Q: What is the target, and where does the binder sit on it?

A: It is a ubiquinol-cytochrome c chaperone domain-containing protein from Alphaproteobacteria. The site is a helical surface with many lysines and arginines alongside aromatic and aliphatic side chains. All structures and binding effects here are computed, with none tested by experiment.

Q: The target sequence is: MDKKLLIDIYKKILDQSNKRFFFDKVKVSESFSSRVEIFQLNIIFVLYFCEEKKISKKFSKNLINYFLDDMESAIREIGVSETSIGRKKRIIAENFYGRLYSYTEIFKNKKLDKKLIEKKLKKNFKSSEIEYGSLLRYIVLNINLFSRLNKISFINLDFDYVDLE

The starting minibinder, 65 residues in three helices and their loops, is: MTEKEKLIKKFKEAAKKFKELEKKYGPDWTPETDKAFDELKSVKTDLTVNGFIKDAHELYNKYVL

Structure prediction before any mutation:
Amino acid sequence: MDKKLLIDIYKKILDQSNKRFFFDKVKVSESFSSRVEIFQLNIIFVLYFCEEKKISKKFSKNLINYFLDDMESAIREIGVSETSIGRKKRIIAENFYGRLYSYTEIFKNKKLDKKLIEKKLKKNFKSSEIEYGSLLRYIVLNINLFSRLNKISFINLDFDYVDLE
Amino acid sequence: MTEKEKLIKKFKEAAKKFKELEKKYGPDWTPETDKAFDELKSVKTDLTVNGFIKDAHELYNKYVL
């Protein structure tokens, strides 16, 4: 799979995850862990799309590995000791795969179970400050976007996530 | 053996190796434990991208957690 496409898609996911409406409207904390929750959600939309449209298993594998490596690099930069890096790597991987499984189970159902989605969002984000109704709307809008997205538009980067407002 | 069965076997082998090393060396991972975890991650990713994410989730809970 094209390394350029991987890097370009990753940048698009990162740019989306830094949009101000997550923090200003949805009230997600700007902490590292909360930013990773947003980032994981936006990656998982792409992974789900790749599974549904039969993009490349190699591309999906590369995207997952790129994310996990990027997170390891990020925790090294903030000064996590070499003796604790392994435990942090395990937690990051477990958190990501847990979200990938739970969100994928939600996305594949034709009728979205809003109560279940909200419960999982509360478990993952762990904040009473968050406007979960807005976050749920974001998920619904983007499931619809990615369900209509075709392979050519994806490869050409001819798409954008749906923003709130 | 099916592709799924091959990946499950590989997962169990990688999980066993990782857990033995983690138990032996404790919470402060050695390079060997780190490499074993990377191999385990790789097999979990293979299961996931091959459409076996539910199996990957259940196997990890059973053999790693």

What happens with F37Y and S42D, both in helix 2?

A: The pair is expected to enhance affinity and becomes the baseline, the design to beat. Binder Tyr37 keeps phenylalanine's packing against target Arg90 and Ala93, leaves Lys89, and adds a hydrogen bond to Glu94. Binder Ser42 only grazes target Lys61, whereas Asp42 forms a salt bridge with it. Binder Lys44 also pairs with target Glu94, which loses its hydrogen bond to binder Tyr60. Either replacement could account for the gain.

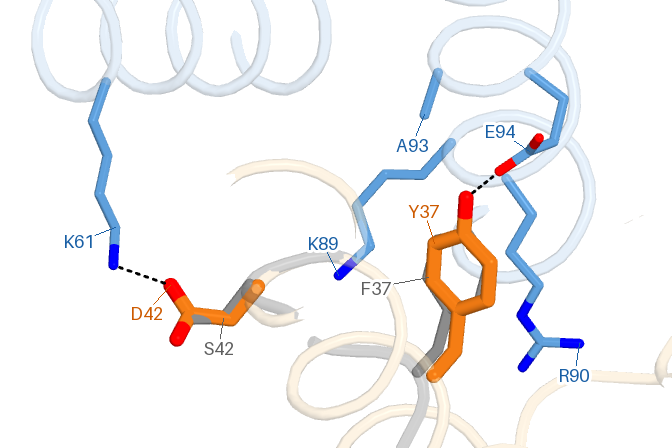
F37Y and S42D, with old side chains in gray, new ones in orange, and target Lys61, Lys89, Arg90, Ala93 and Glu94 in blue. Each close-up shows one of several predicted models, with close polar atoms joined by dashes; the text follows the consensus of the predictions, so the two can differ.

Q: What about P27D and D28E in the first loop, with I53Q in helix 3?

A: Predicted affinity is about the same, so the baseline stays. Binder Gln53 keeps isoleucine's packing on target Leu100 and Tyr101 and adds hydrogen bonds to Thr104 and the Tyr101 backbone. Losses may offset this: position 27 gives up its backbone hydrogen bond to target Arg90, and target Glu94 trades binder Tyr37 and Lys44 for Tyr60. Position 28 remains marginal.

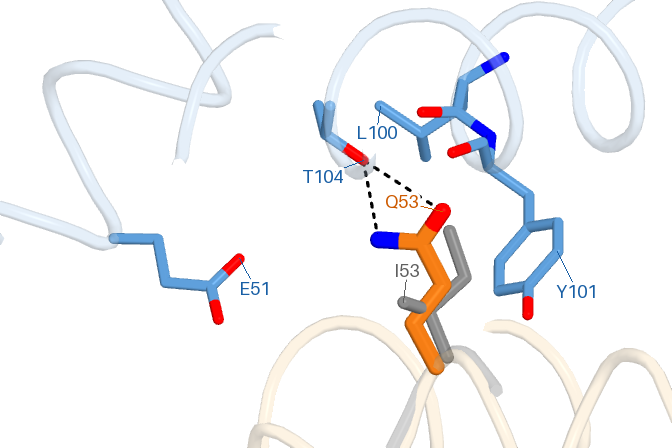
I53Q beside target Leu100, Tyr101 and Thr104.

Q: How do D38W in helix 2 and D55E in helix 3 fare?

A: They are disfavored by the calculation. Binder Trp38 rests against target Lys89 and Ala93, but the salt bridges from binder Asp38 and Asp34 to that lysine are gone. Position 55 has no lasting contact either way. Target Lys89 seems to prefer acidic partners, and new contacts elsewhere do not compensate.

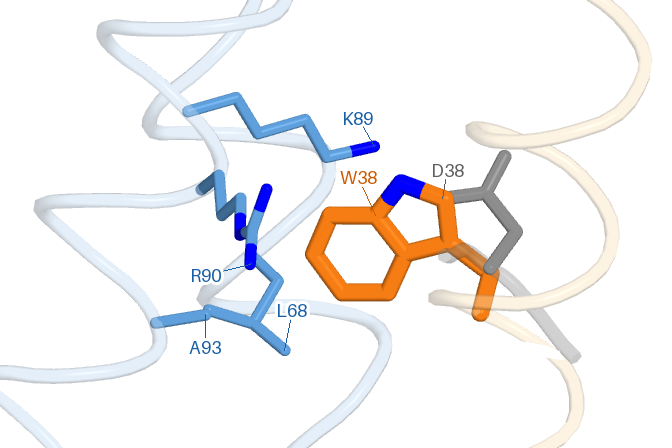
D38W near target Lys89, Arg90 and Ala93.

Q: And K44M with T48S, both in helix 2?

A: This variant comes out level in the prediction and is not kept. Binder Met44 still lies against target Tyr97 but cannot form lysine's salt bridge to Glu94, while the smaller binder Ser48 only brushes that tyrosine. The bridge from position 44 therefore looks dispensable.

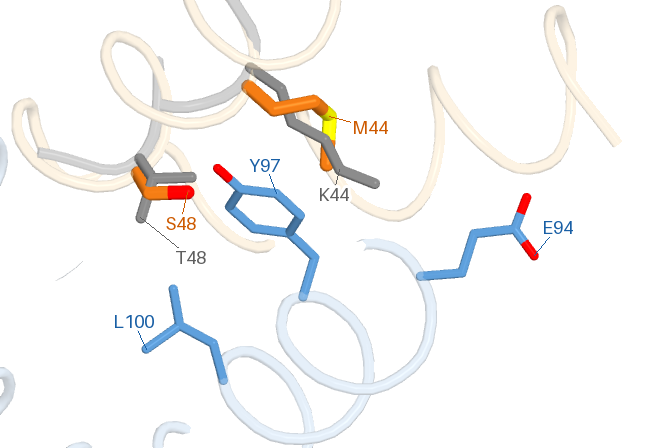
K44M and T48S with target Glu94, Tyr97 and Leu100.

Q: What if D38W comes with E20D in helix 1?

A: That is expected to reduce affinity. Position 20 stays off the interface, and binder Trp38 again contacts target Lys89 while both salt bridges to that lysine disappear. The same pattern with different companion replacements points to D38W as the likely cause.

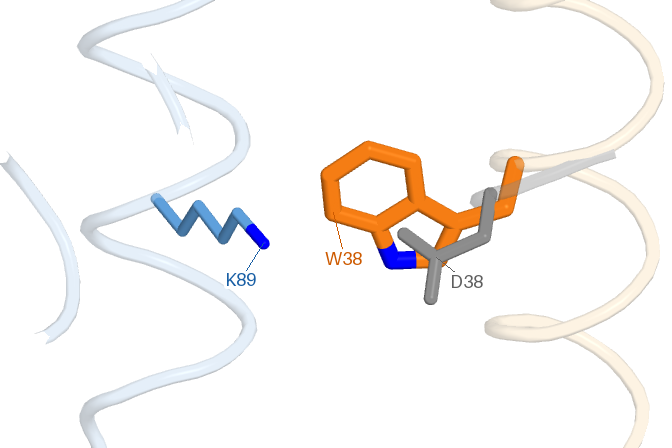
D38W next to target Lys89.

Q: What do K44P in helix 2 and K54L in helix 3 do?

A: They make a far poorer predicted binder. In the baseline, binder Lys44 contacts target Glu94 and Tyr97, and binder Lys54 lies against target Tyr101. The variant cannot be placed reliably, so its contacts are unknown. Proline lacks a backbone amide hydrogen and may disrupt helix 2, though K54L could contribute.

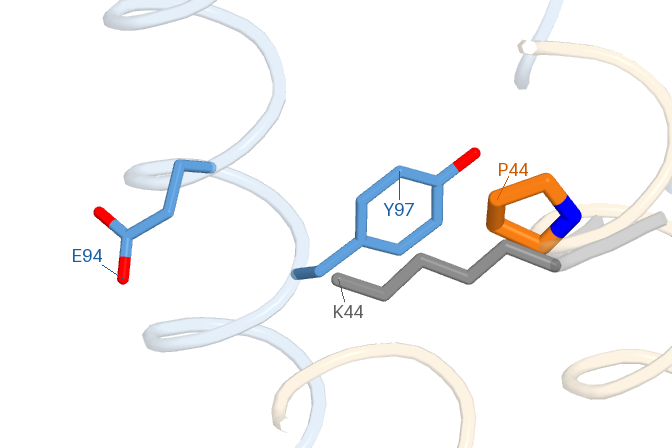
K44P with target Glu94 and Tyr97.

Q: How about D38N and V49R, both in helix 2?

A: They are strongly disfavored by the calculation, which settles on no trustworthy binding arrangement. D38N removes a charge that pairs with target Lys89. V49R puts a long, positive side chain where valine nestles against target Lys57, Ser60 and Lys61. Lost attraction, crowding and repulsion are all plausible causes.

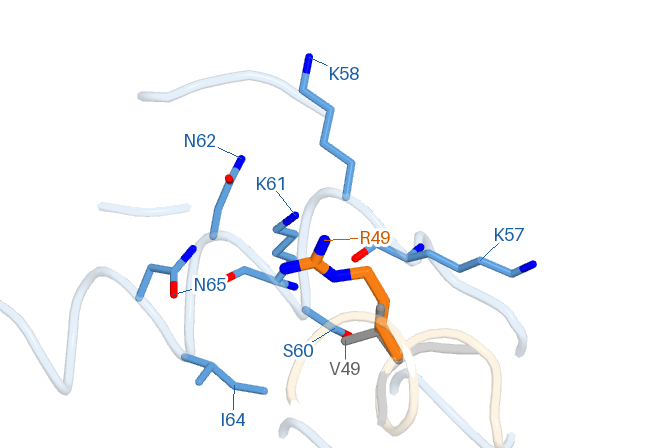
V49R laid onto the baseline's pose, near target Lys57, Ser60, Lys61 and Ile64.

Q: What comes of I8T in helix 1 with P27D in the loop?

A: Expected affinity is essentially unchanged, and the baseline stands. Position 8 does not engage the target. Binder Asp27 keeps proline's backbone hydrogen bond to target Arg87 and loses the one to Arg90. A contact made through the backbone may explain why either side chain serves.

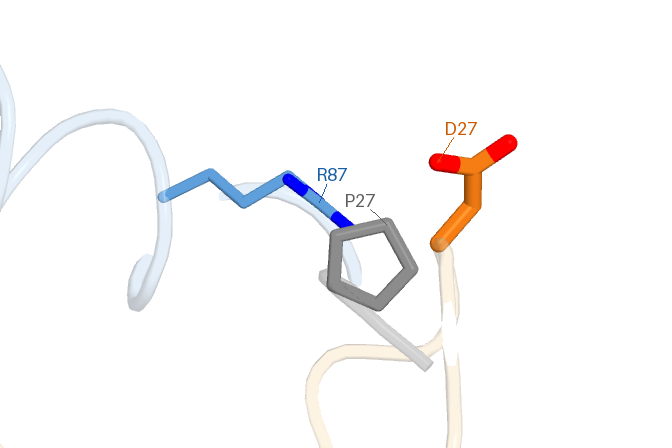
P27D beside target Arg87.

Q: And T45I in helix 2, with K54Y and Y60L in helix 3?

A: The variant falls far behind in the prediction, with no dependable placement on the target. Binder Thr45 packs against target Lys61 and Ile64 and hydrogen-bonds to Tyr97, a bond isoleucine's side chain cannot make. The other replacements alter residues that touch target Tyr101 and Glu94, so the loss cannot be pinned on one.

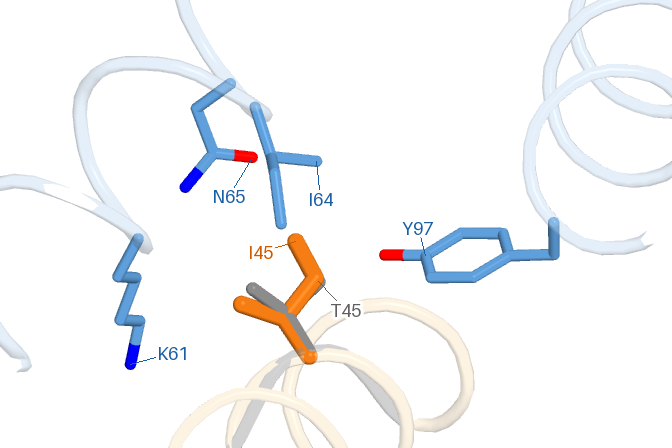
T45I among target Lys61, Ile64, Asn65 and Tyr97.

Q: What if P27D is paired with K44F in helix 2?

A: This is a better predicted binder, and both replacements enter the baseline. Binder Phe44 lies against target Tyr97, giving up the salt bridge to Glu94. Binder His57 gains packing on that tyrosine and a hydrogen bond to its backbone, and binder Tyr60 takes over from Tyr37 in bonding to target Glu94. Binder Asp27 behaves as before. Since P27D has appeared in neutral variants, aromatic packing at position 44 is the likelier explanation, though it is not isolated.

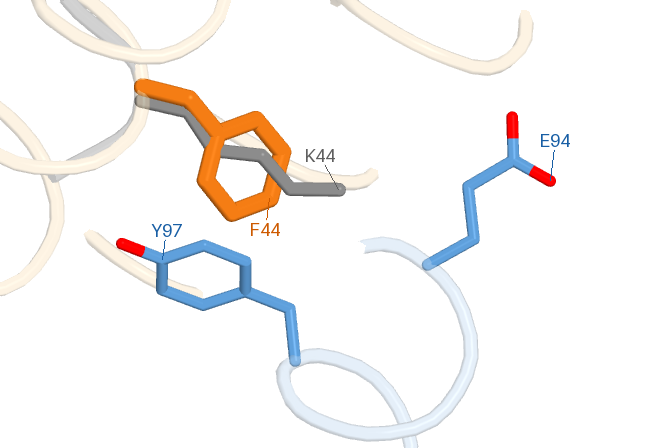
K44F with target Glu94 and Tyr97.

Q: How do K41M in helix 2 and I53L in helix 3 compare?

A: They leave predicted affinity about where it is and are not adopted. Binder Lys41 touches target Leu68, whereas Met41 contacts target Tyr97. Binder Leu53 covers target Leu100 and Tyr101 as isoleucine does, which fits an exchange between similar hydrophobic residues.

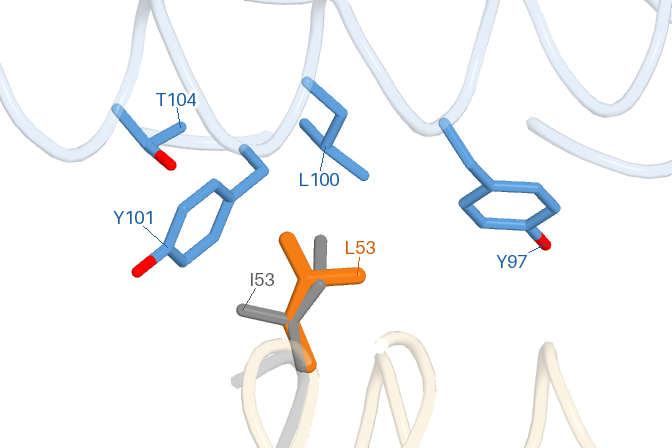
I53L near target Tyr97, Leu100, Tyr101 and Thr104.

Q: What about W29R in the loop and D46R in helix 2?

A: They are expected to reduce affinity sharply, and the modeled complex is too uncertain to read. Binder Trp29 normally spreads over target Gly86, Arg87 and Arg90, and binder Asp46 forms a salt bridge with target Lys61. Both replacements bring positive charge toward positive patches, so repulsion probably compounds the lost interactions.

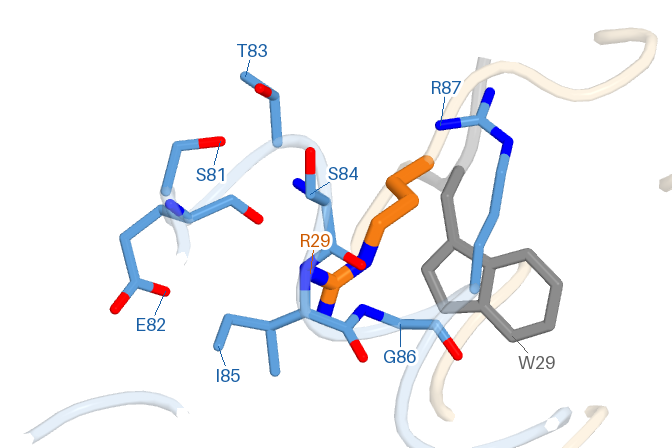
W29R laid onto the baseline's pose, near target Thr83, Gly86 and Arg87.

Q: And Y37E in helix 2, with L65A at the C-terminus?

A: The pair comes out far behind in the prediction. Binder Tyr37 packs against target Lys89 and Arg90, while glutamate reaches only the arginine. Binder Trp29 also shifts from its usual patch to target Thr83, and position 65 loses only glancing contacts. The ring at position 37 may support the neighboring packing in a way that a complementary charge cannot.

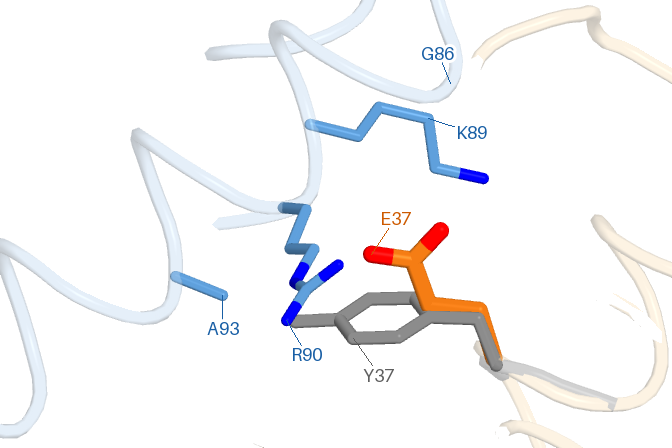
Y37E with target Gly86, Lys89, Arg90 and Ala93.

Q: What happens with T45N in helix 2, Y60A in helix 3 and the terminal L65N?

A: The result is a much poorer predicted binder whose position on the target is unresolved. Asparagine is polar, but may not reproduce binder Thr45's fit against target Ile64 and Tyr97. Alanine cannot supply binder Tyr60's hydrogen bonds to target Arg90 and Glu94. Binder Leu65 has little contact to lose, but the three effects cannot be separated.

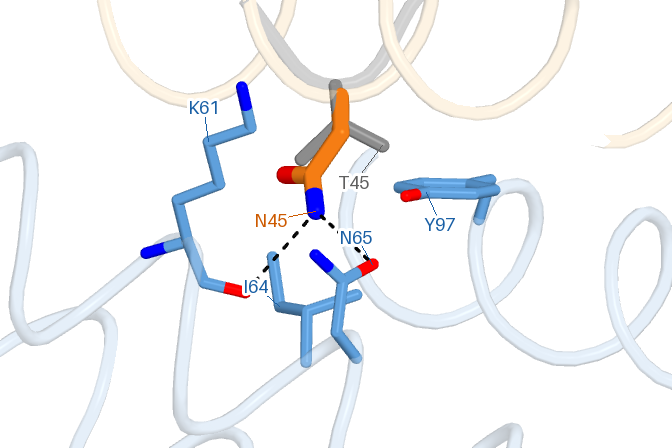
T45N among target Lys61, Ile64, Asn65 and Tyr97.

Q: How does W29Y in the loop do alongside Y60S and L65I?

A: The calculation heavily disfavors this variant. Binder Tyr29 retains tryptophan's contacts with target Gly86, Arg87 and Arg90, but binder Ser60 and Ile65 make no stable contact. Losing the tyrosine's reach from position 60 to target Arg90 and Glu94 is the most evident explanation, although a smaller ring at position 29 may also cost something.

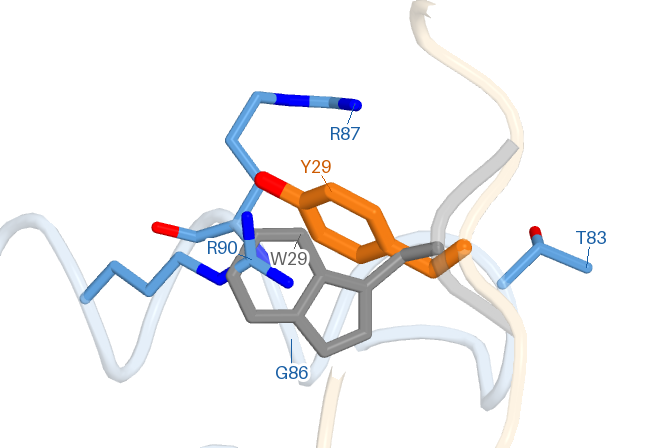
W29Y beside target Thr83, Gly86, Arg87 and Arg90.

Q: What about F18M in helix 1, with K41Y and D42A in helix 2?

A: They are expected to reduce affinity. Binder Tyr41 trades lysine's contact with target Leu68 for packing on Arg90, Ala93 and Tyr97. However, binder Met18 loses phenylalanine's contact with target Arg90, and binder Ala42 gives up the salt bridge to target Lys61. The added packing apparently does not make up for those losses.

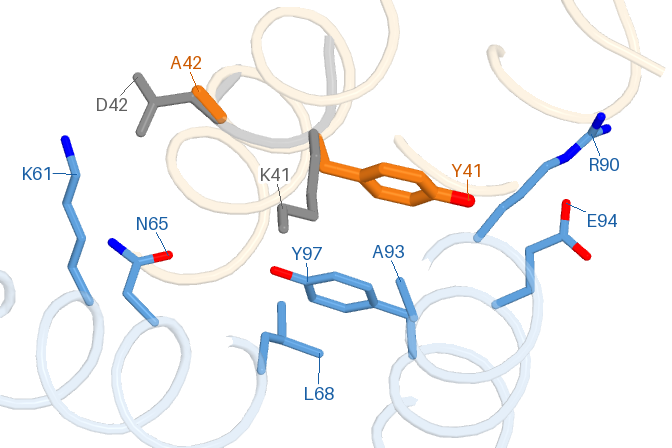
K41Y and D42A with target Lys61, Leu68, Arg90, Ala93 and Tyr97.

Q: And T33I and K41M in helix 2, with I53Q in helix 3?

A: This variant comes out ahead in the prediction and becomes the baseline. Position 41 moves its contact from target Leu68 to Tyr97. Binder Gln53 leaves target Leu100, stays against Tyr101, and hydrogen-bonds to Thr104 and the Tyr101 backbone. Position 33 makes no lasting contact before or after. K41M and I53Q each appear in an earlier neutral variant, so the contacts do not fully explain why this combination gains.

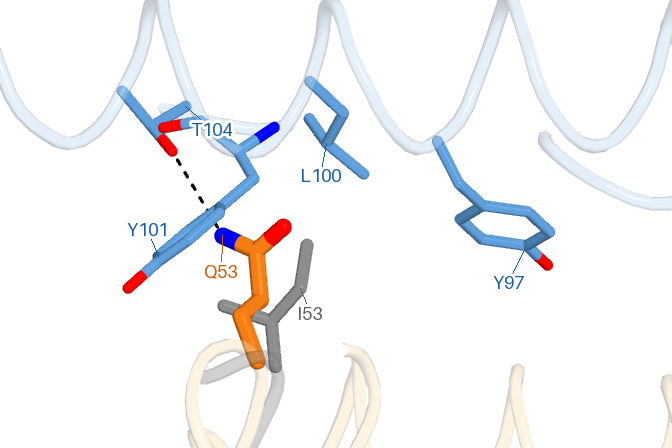
I53Q near target Tyr97, Leu100, Tyr101 and Thr104.

Q: Which design is best overall?

A: That latest baseline, carrying P27D, T33I, F37Y, K41M, S42D, K44F and I53Q. It is a far better predicted binder than the start, and its interface is modeled with confidence.

Its sequence is: MTEKEKLIKKFKEAAKKFKELEKKYGDDWTPEIDKAYDELMDVFTDLTVNGFQKDAHELYNKYVL

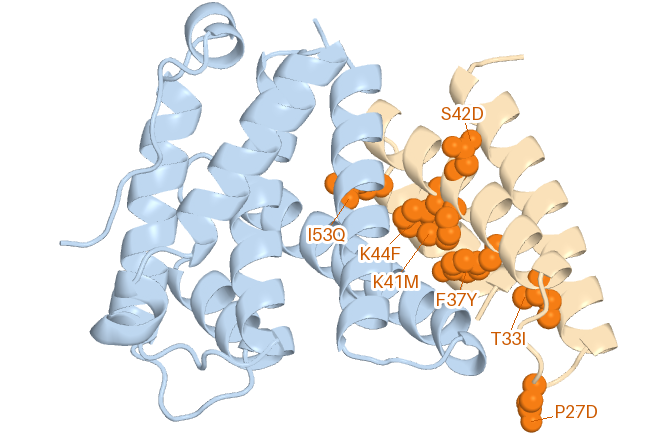
The final complex, with the target in pale blue, the binder in pale orange, and side chains that differ from the start as orange spheres.

Q: What does this target want from a binder?

A: The predictions favor acidic side chains along helix 2, with binder Asp34 and Asp38 facing target Lys89, and binder Asp42 and Asp46 facing target Lys61. Around target Arg90 they favor aromatic rings: binder Trp29 and Tyr37 for packing, and Tyr60 for hydrogen bonds that extend to target Glu94.

Target Tyr97 appears best served by nonpolar packing from binder Met41 and Phe44, plus a hydrogen bond from Thr45, with compact Val49 further along the helix. Binder position 53 accepts an aliphatic residue or a glutamine that reaches target Thr104.

The predictions argue against arginine facing the basic patches, proline within helix 2, removing the paired acids, replacing binder Thr45, or losing the rings at positions 37 and 60. Because these replacements come in combinations, each single-position preference remains an inference.